# Shaping a minibinder against a PpiC domain-containing protein

We start with a 64-residue helical minibinder that has no settled way of sitting on its target, a PpiC domain-containing protein from Nitrospinota.

Target sequence: MAGATHQIQIRHILVEKKEVADLLIETITSIPTETGRVQMLMKLAAKYSICPESKEDGGNLGWLEVGWNKNDPRQPRGGFKSLDNTELNDFILDGVEKMTLMKGKVFGPFESYEGFHVGIICQEVKLDRIL

Starting binder: NKLSKKEKKRAYKFLNYLAKLLKSKGLGKVLYKIVEDILDVIKEDEEIFKIFRDEFKEFLKEIQ

A model of the two together, with the target as the first chain:
Amino acid sequence: MAGATHQIQIRHILVEKKEVADLLIETITSIPTETGRVQMLMKLAAKYSICPESKEDGGNLGWLEVGWNKNDPRQPRGGFKSLDNTELNDFILDGVEKMTLMKGKVFGPFESYEGFHVGIICQEVKLDRIL
Amino acid sequence: NKLSKKEKKRAYKFLNYLAKLLKSKGLGKVLYKIVEDILDVIKEDEEIFKIFRDEFKEFLKEIQ
Repeated sequence: MAGATHQIQIRHILVEKKEVADLLIETITSIPTETGRVQMLMKLAAKYSICPESKEDGGNLGWLEVGWNKNDPRQPRGGFKSLDNTELNDFILDGVEKMTLMKGKVFGPFESYEGFHVGIICQEVKLDRIL
Repeated sequence: NKLSKKEKKRAYKFLNYLAKLLKSKGLGKVLYKIVEDILDVIKEDEEIFKIFRDEFKEFLKEIQ
């Protein structure tokens, strides 16, 4: 019947130097509330991110699908949401699967071909919990 | 609600870390600017400032 859906919204800060990423992570981690951590990340993205697509939208990279089982032939074909940066996309999905990344917890620094990412899962939707 | 004892300790450690960076002789111009901008965000955002309220007041006195 209707398939289960698990989606997460990602925000990030992209910087060239690991030392900057480390300082940003320390700053965001110091904030004890999830709302505060997301707000700080959004403000720092606007100031320091070199990611032109997300800088002006508080680091927003959009939504990606979690729990897509590529080995399940009943899964819908095509049209799943993912990030253009496949290195970052794979890192995030692996972290969610292993429960080392979770909503509201800053992650990184993660080095990809673009530089160092400091990110957060700011929203999460699981439709099977609604049904 | 109220910060836990552990959360207050983490906030205090972070602010002390920033104070040490600002006083360091070897802090690069880029990192110094970022630390200043972080402090400005903390001062200007009401929700973030409330989190650090007491610890930030003590921190400001130390950097004078």

Every structure and every effect on binding here is a computer model's judgment of the interface, with nothing measured. Each mutant is made from the best design so far and compared with it.

## 1. Methionine in place of Leu31

Leu31 lies in the binder's second helix, with no partners we can reliably assign. Is a mutant with methionine here worse at binding? No, it is predicted to be better, and we keep it.

The binder now takes a definite position, with Met31 against the target's Glu19, Val20 and Leu23. The longer, flexible side chain probably fits this patch better than branched leucine.

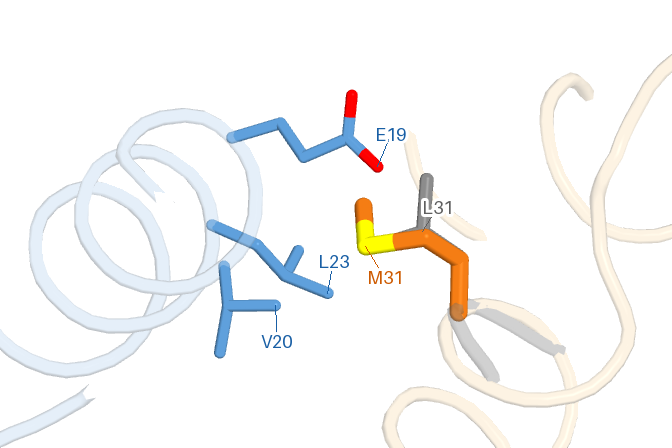
Methionine (new, orange) in place of binder Leu31 (old, gray), with target Glu19, Val20 and Leu23 in blue. Throughout, dashed lines are the polar contacts of just the one model drawn; a bond that most other predictions lack is treated as absent in the text.

## 2. Lysine in place of Phe14

Phe14, in the binder's first helix, rests on target Glu26, Thr27 and Ser30. What happens if we put lysine there? Predicted binding gets far weaker, so Phe14 stays.

The binder can no longer be placed reliably. Lysine might have paired with target Glu26, but apparently cannot replace a broad, nonpolar ring.

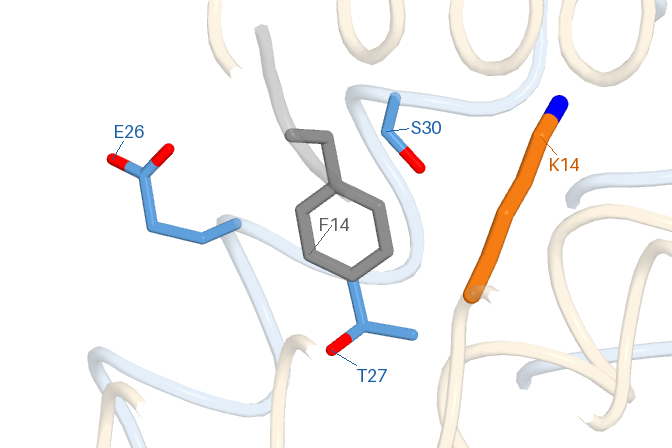
Lysine in place of Phe14, overlaid on the earlier pose beside target Glu26, Thr27 and Ser30.

## 3. Isoleucine in place of Ala11

Nearby, binder Ala11 just grazes target Ser30. Would you call isoleucine here beneficial, detrimental or neutral? Beneficial, the model says, and it is carried forward.

Ile11 lightly touches both Ser30 and Pro32 of the target. Its extra bulk may fill space that alanine leaves empty.

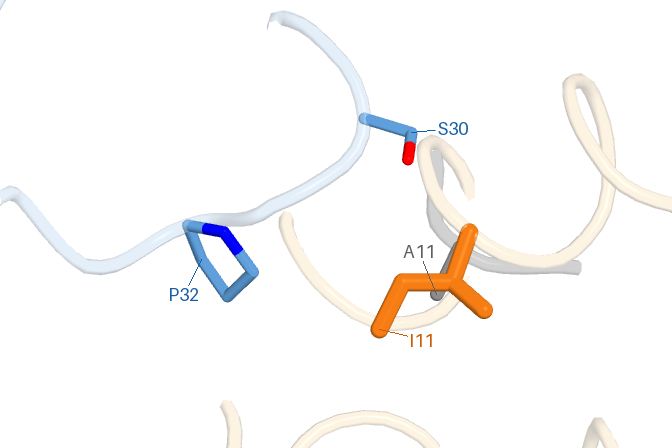
Isoleucine in place of Ala11, with target Ser30 and Pro32.

## 4. Glutamate in place of Asp40

Asp40, in the binder's second helix, has no lasting contact with the target. Does glutamate make a worse binder? No, the two are predicted to be about equivalent, and Asp40 remains.

Glu40 finds no partner either. Keeping the same charge away from the interface presumably changes little.

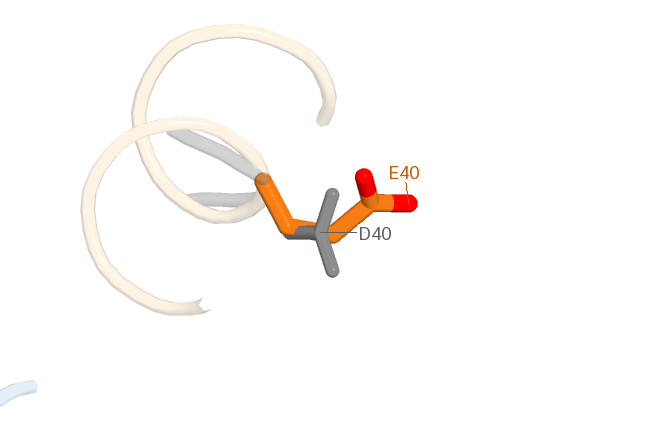
Glutamate in place of Asp40, with no target residue near enough to draw.

## 5. Tyrosine in place of Ile42

Further along that helix, binder Ile42 brushes target Met40. What does tyrosine do to binding? It weakens it in the prediction, so we retain isoleucine.

Tyr42 forms a hydrogen bond to target Ser30, but binder Phe52 loses its contact with target Ile31. The large ring may disturb neighboring packing that is worth more than the new bond.

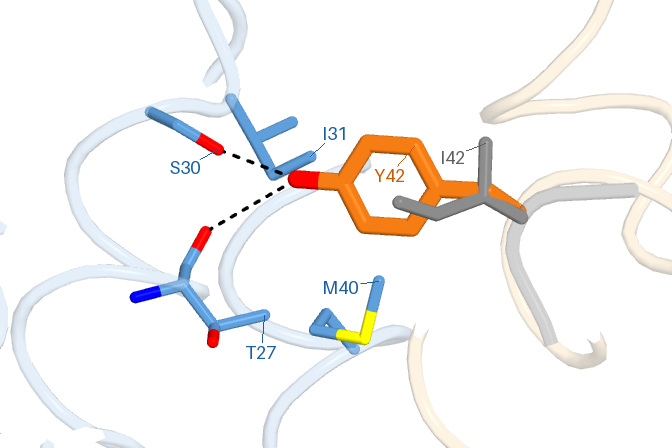
Tyrosine in place of Ile42, with target Thr27, Ser30, Ile31 and Met40.

## 6. Lysine in place of Met31, leucine in place of Ile51

Binder Met31 covers target Glu19, Val20 and Leu23, while Ile51, in the binder's third helix, meets target Ile31 and Pro32. Is changing them to lysine and leucine beneficial, detrimental or neutral? Strongly detrimental, as computed, and neither is kept.

The binder loses its defined position. A charge against the target's valine and leucine is a plausible cause, but we cannot separate the two substitutions.

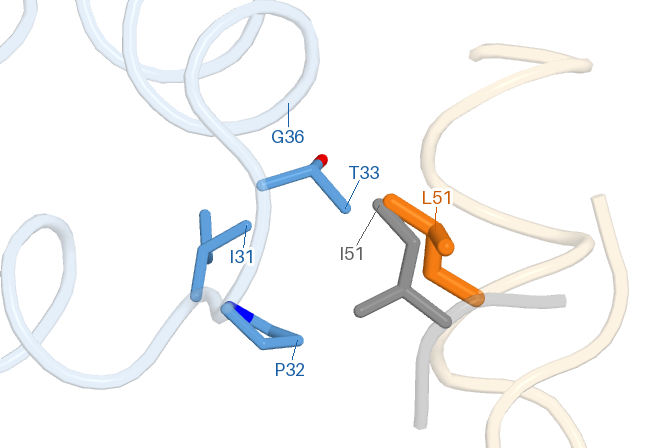
Leucine in place of Ile51, with target Ile31, Pro32, Thr33 and Gly36.

## 7. Aspartate in place of Glu7

Glu7, early in the binder's first helix, leans on target Pro32. Is the shorter aspartate worse? No, predicted binding is about the same, and we stay with Glu7.

Asp7 still meets that proline, and binder Arg10 and Ile11 settle against it too, without evident benefit. Either acidic side chain seems to serve.

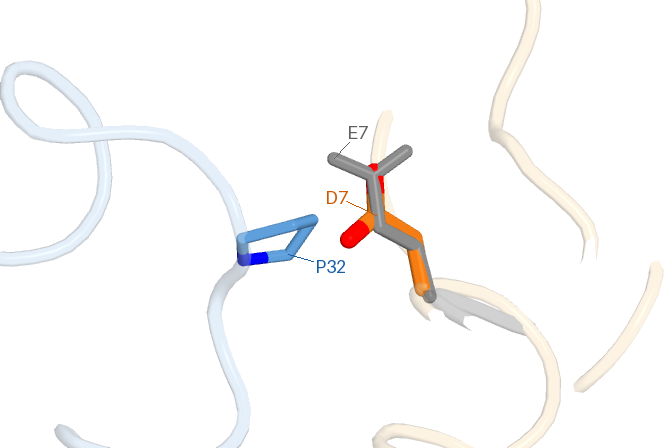
Aspartate in place of Glu7, beside target Pro32.

## 8. Histidine in place of Phe14

Return to binder Phe14, lying across target Glu26, Thr27 and Ser30. What happens with another ring, histidine? Modelled binding falls sharply, and the mutant is dropped.

No dependable arrangement of the complex emerges. Histidine is smaller and more polar, which suggests that being aromatic is not enough here.

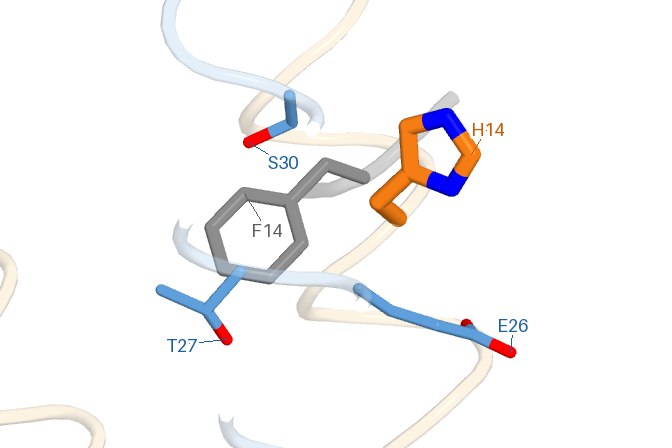
Histidine in place of Phe14, with target Glu26, Thr27 and Ser30.

## 9. Glutamate in place of Tyr12

Tyr12, in the binder's first helix, makes no consistent contact with the target. Is glutamate there helpful, harmful or neutral? Helpful, by prediction, and it joins the best design so far.

Glu12 has no regular partner either, so the contacts do not explain the gain. Perhaps an acid helps balance this lysine-rich helix.

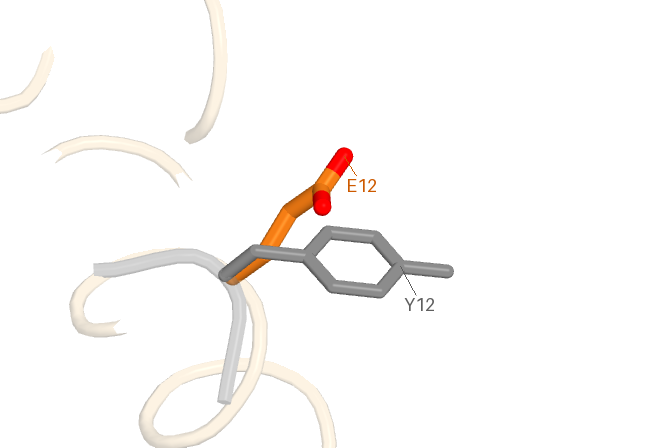
Glutamate in place of Tyr12, with no target residue close enough to show.

## 10. Valine in place of Phe14, isoleucine in place of Leu18

Binder Phe14 sits on target Glu26, Thr27 and Ser30, and a turn later binder Leu18 skims target Leu23. Is a mutant with valine and isoleucine at these positions worse? Yes, it is predicted to be far worse, and both are discarded.

The model cannot settle where the binder goes. Valine lacks phenylalanine's reach, and both newcomers branch near the backbone, which helices tend to dislike. Either substitution could contribute.

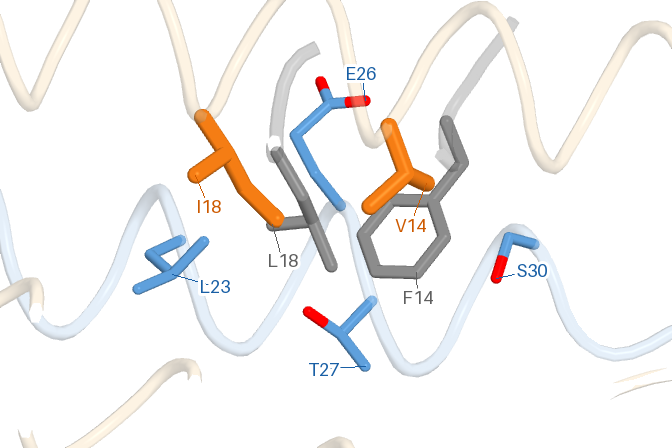
Valine in place of Phe14 and isoleucine in place of Leu18, with target Leu23, Glu26, Thr27 and Ser30.

## 11. Tyrosine in place of Glu7

Binder Glu7 touches target Pro32, and aromatic rings often stack on proline. What becomes of binding with tyrosine here? It is computed to be much weaker, so Glu7 stays.

Tyr7 keeps the proline contact, but binder Arg10 now lies close to target Arg37, positive against positive. An acid at position 7 may restrain Arg10 or offset its charge, which would also explain why aspartate is tolerated.

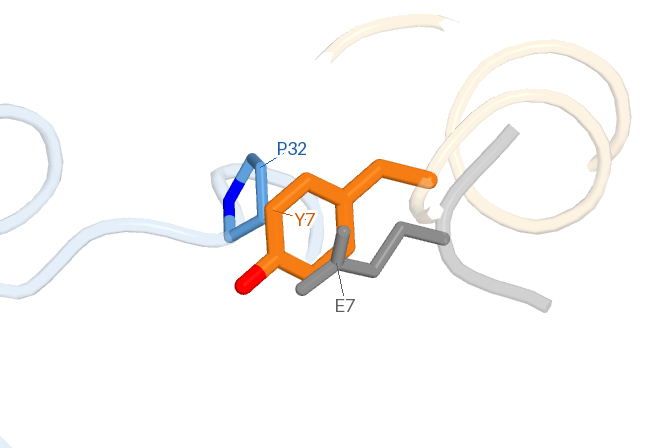
Tyrosine in place of Glu7, beside target Pro32.

## 12. Alanine in place of Glu47

Glu47, in the binder's third helix, only just reaches target Gln39. Which word fits alanine here: beneficial, detrimental or neutral? Neutral, in the prediction, and it is not adopted.

Ala47 keeps that glancing touch, while binder Val41 slips off target Lys47. Neither that contact nor the glutamate side chain appears essential.

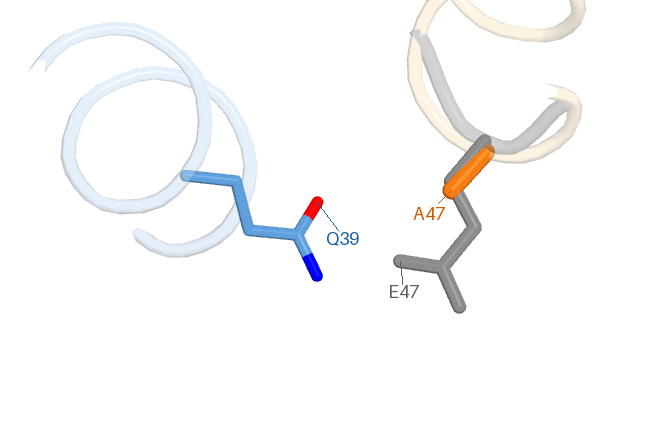
Alanine in place of Glu47, near target Gln39.

## 13. Asparagine in place of Lys2, isoleucine in place of Val41

Lys2, in the binder's opening loop, has no stable partner, whereas Val41 in its second helix meets target Met40, Lys43 and Lys47. Do asparagine and isoleucine make binding worse? No, it is expected to be better, and we keep both.

Asn2 stays free of the target, and Ile41 lies against target Met40 and Lys43. A larger nonpolar side chain may fit more snugly, but it gains no new partner, and the credit cannot be divided.

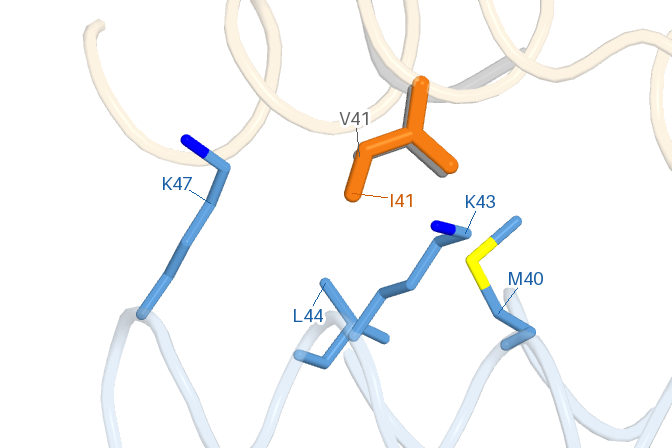
Isoleucine in place of Val41, with target Met40, Lys43, Leu44 and Lys47.

## 14. Lysine in place of Glu7

Binder Glu7 still rests against target Pro32. What happens if lysine reverses its charge? Predicted binding gets weaker, and glutamate is retained.

Lys7 reaches the proline, but binder Arg10 again approaches target Arg37. Binder Leu3 also leaves target Pro32, and binder Asp37 leaves target Lys47. This supports a role for the acid, though it does not explain why tyrosine costs more.

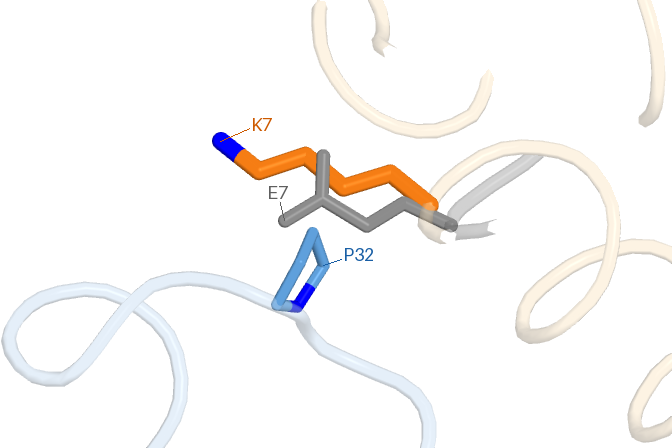
Lysine in place of Glu7, beside target Pro32.

## 15. Glutamate in place of Val30, methionine in place of Ile51

Val30, in the binder's second helix, has no persistent contact, and binder Ile51 lies on target Ile31 and Pro32. Are glutamate and methionine together beneficial, detrimental or neutral? Beneficial, as modelled, and both go forward.

Glu30 forms a salt bridge with target Lys17, Met51 holds target Pro32, and binder Phe52 gains target Ser30. Binder Asp45 and Ile48 lose their packing against target Lys43 and Met40, respectively. The charge pair, the rearranged third helix or both may account for the gain.

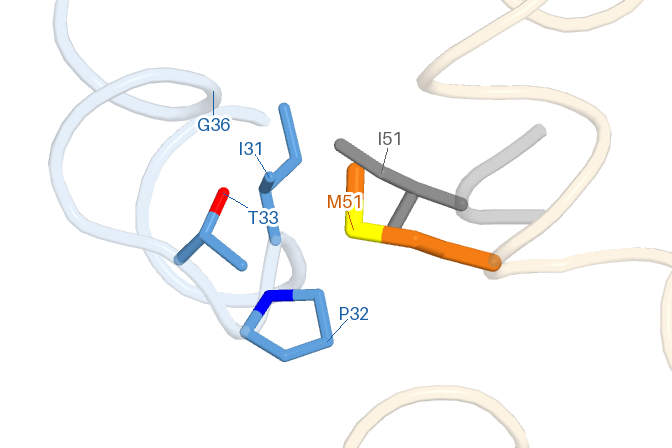
Methionine in place of Ile51, with target Ile31, Pro32, Thr33 and Gly36.

## 16. Methionine in place of Leu15, isoleucine in place of Asp37

Leu15, in the binder's first helix, has no regular partner. Asp37, in its second, lies against target Lys47 and Tyr48 and hydrogen-bonds to the tyrosine. Is the mutant with methionine and isoleucine worse? No, it is predicted to be better, and becomes the best design so far.

Met15 remains unengaged, and Ile37 rests on target Lys47. Binder Glu30 takes over the packing and hydrogen bond with target Tyr48, and binder Ile41 reaches target Leu44, although binder Tyr17 leaves target Glu26. More nonpolar packing with a hydrogen bond preserved could explain this, but neither substitution is tested alone.

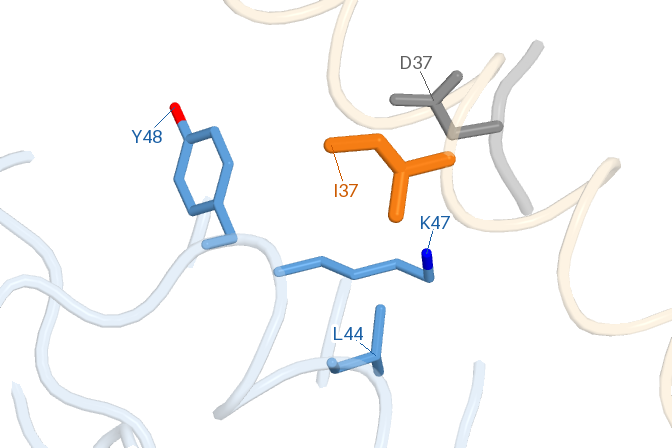
Isoleucine in place of Asp37, with target Leu44, Lys47 and Tyr48.

## 17. Tyrosine in place of Leu18, valine in place of Ile41

Binder Leu18 grazes target Leu23, and binder Ile41 nestles among target Met40, Lys43, Leu44 and Lys47. What happens with tyrosine and valine there? Computed binding becomes far weaker, and we take neither.

Val41 keeps the same partners, while Tyr18 finds no lasting one. Binder Tyr17 and Leu21 move onto target Leu23, with Tyr17 also meeting target Glu26. Since earlier designs tolerate Val41, crowding by the new tyrosine is the likelier cause, though unproven.

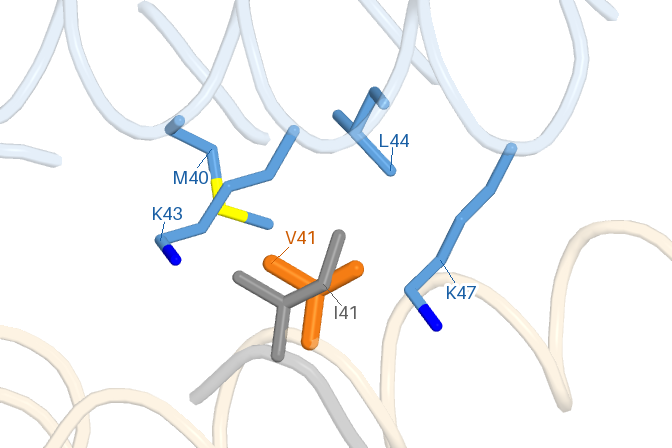
Valine in place of Ile41, with target Met40, Lys43, Leu44 and Lys47.

## The resulting design

The best design overall is mutant 16, predicted to bind far better than the start, with a confidently modelled interface. It carries Asn2, Ile11, Glu12, Met15, Glu30, Met31, Ile37, Ile41 and Met51.

Final binder: NNLSKKEKKRIEKFMNYLAKLLKSKGLGKEMYKIVEIILDIIKEDEEIFKMFRDEFKEFLKEIQ

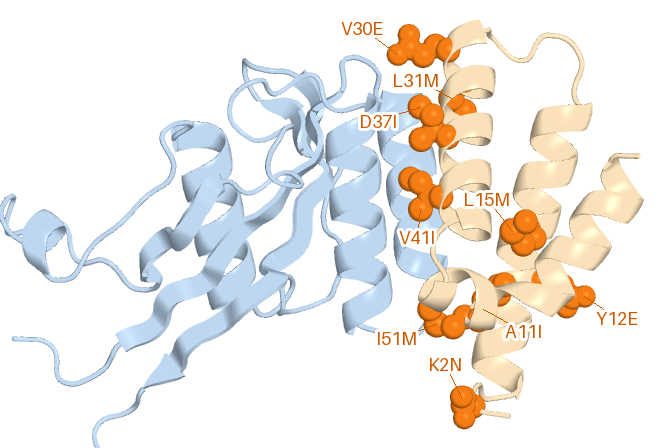
The whole final complex, with the target pale blue, the binder pale orange and side chains that differ from the start as orange spheres.

## What this target wants from a binder

The predictions favor a largely nonpolar face spread over three helices. On the first, they favor phenylalanine at binder position 14, across target Glu26, Thr27 and Ser30, along with isoleucine at 11 and an acid at 7 beside target Pro32.

On the second, they favor methionine at 31 against target Glu19, Val20 and Leu23. Binder isoleucines 34, 37, 38 and 41 cover the target's helical surface, from Leu23 and Leu24 across to Met40, Leu44 and Tyr48. On the third, binder Ile48 meets target Met40, while Met51 and Phe52 cover the target's Ser30 to Pro32. Acids suit the edges, where binder Glu30 hydrogen-bonds to target Tyr48 and binder Asp45 pairs with target Lys43. Glutamate is also preferred to tyrosine at 12, outside the interface.

The predictions warn against smaller or more polar residues at binder position 14, tyrosine at 42, and losing the acid at 7. Lysine at 31 and replacements for Leu18 also look risky, though that evidence comes only from paired substitutions.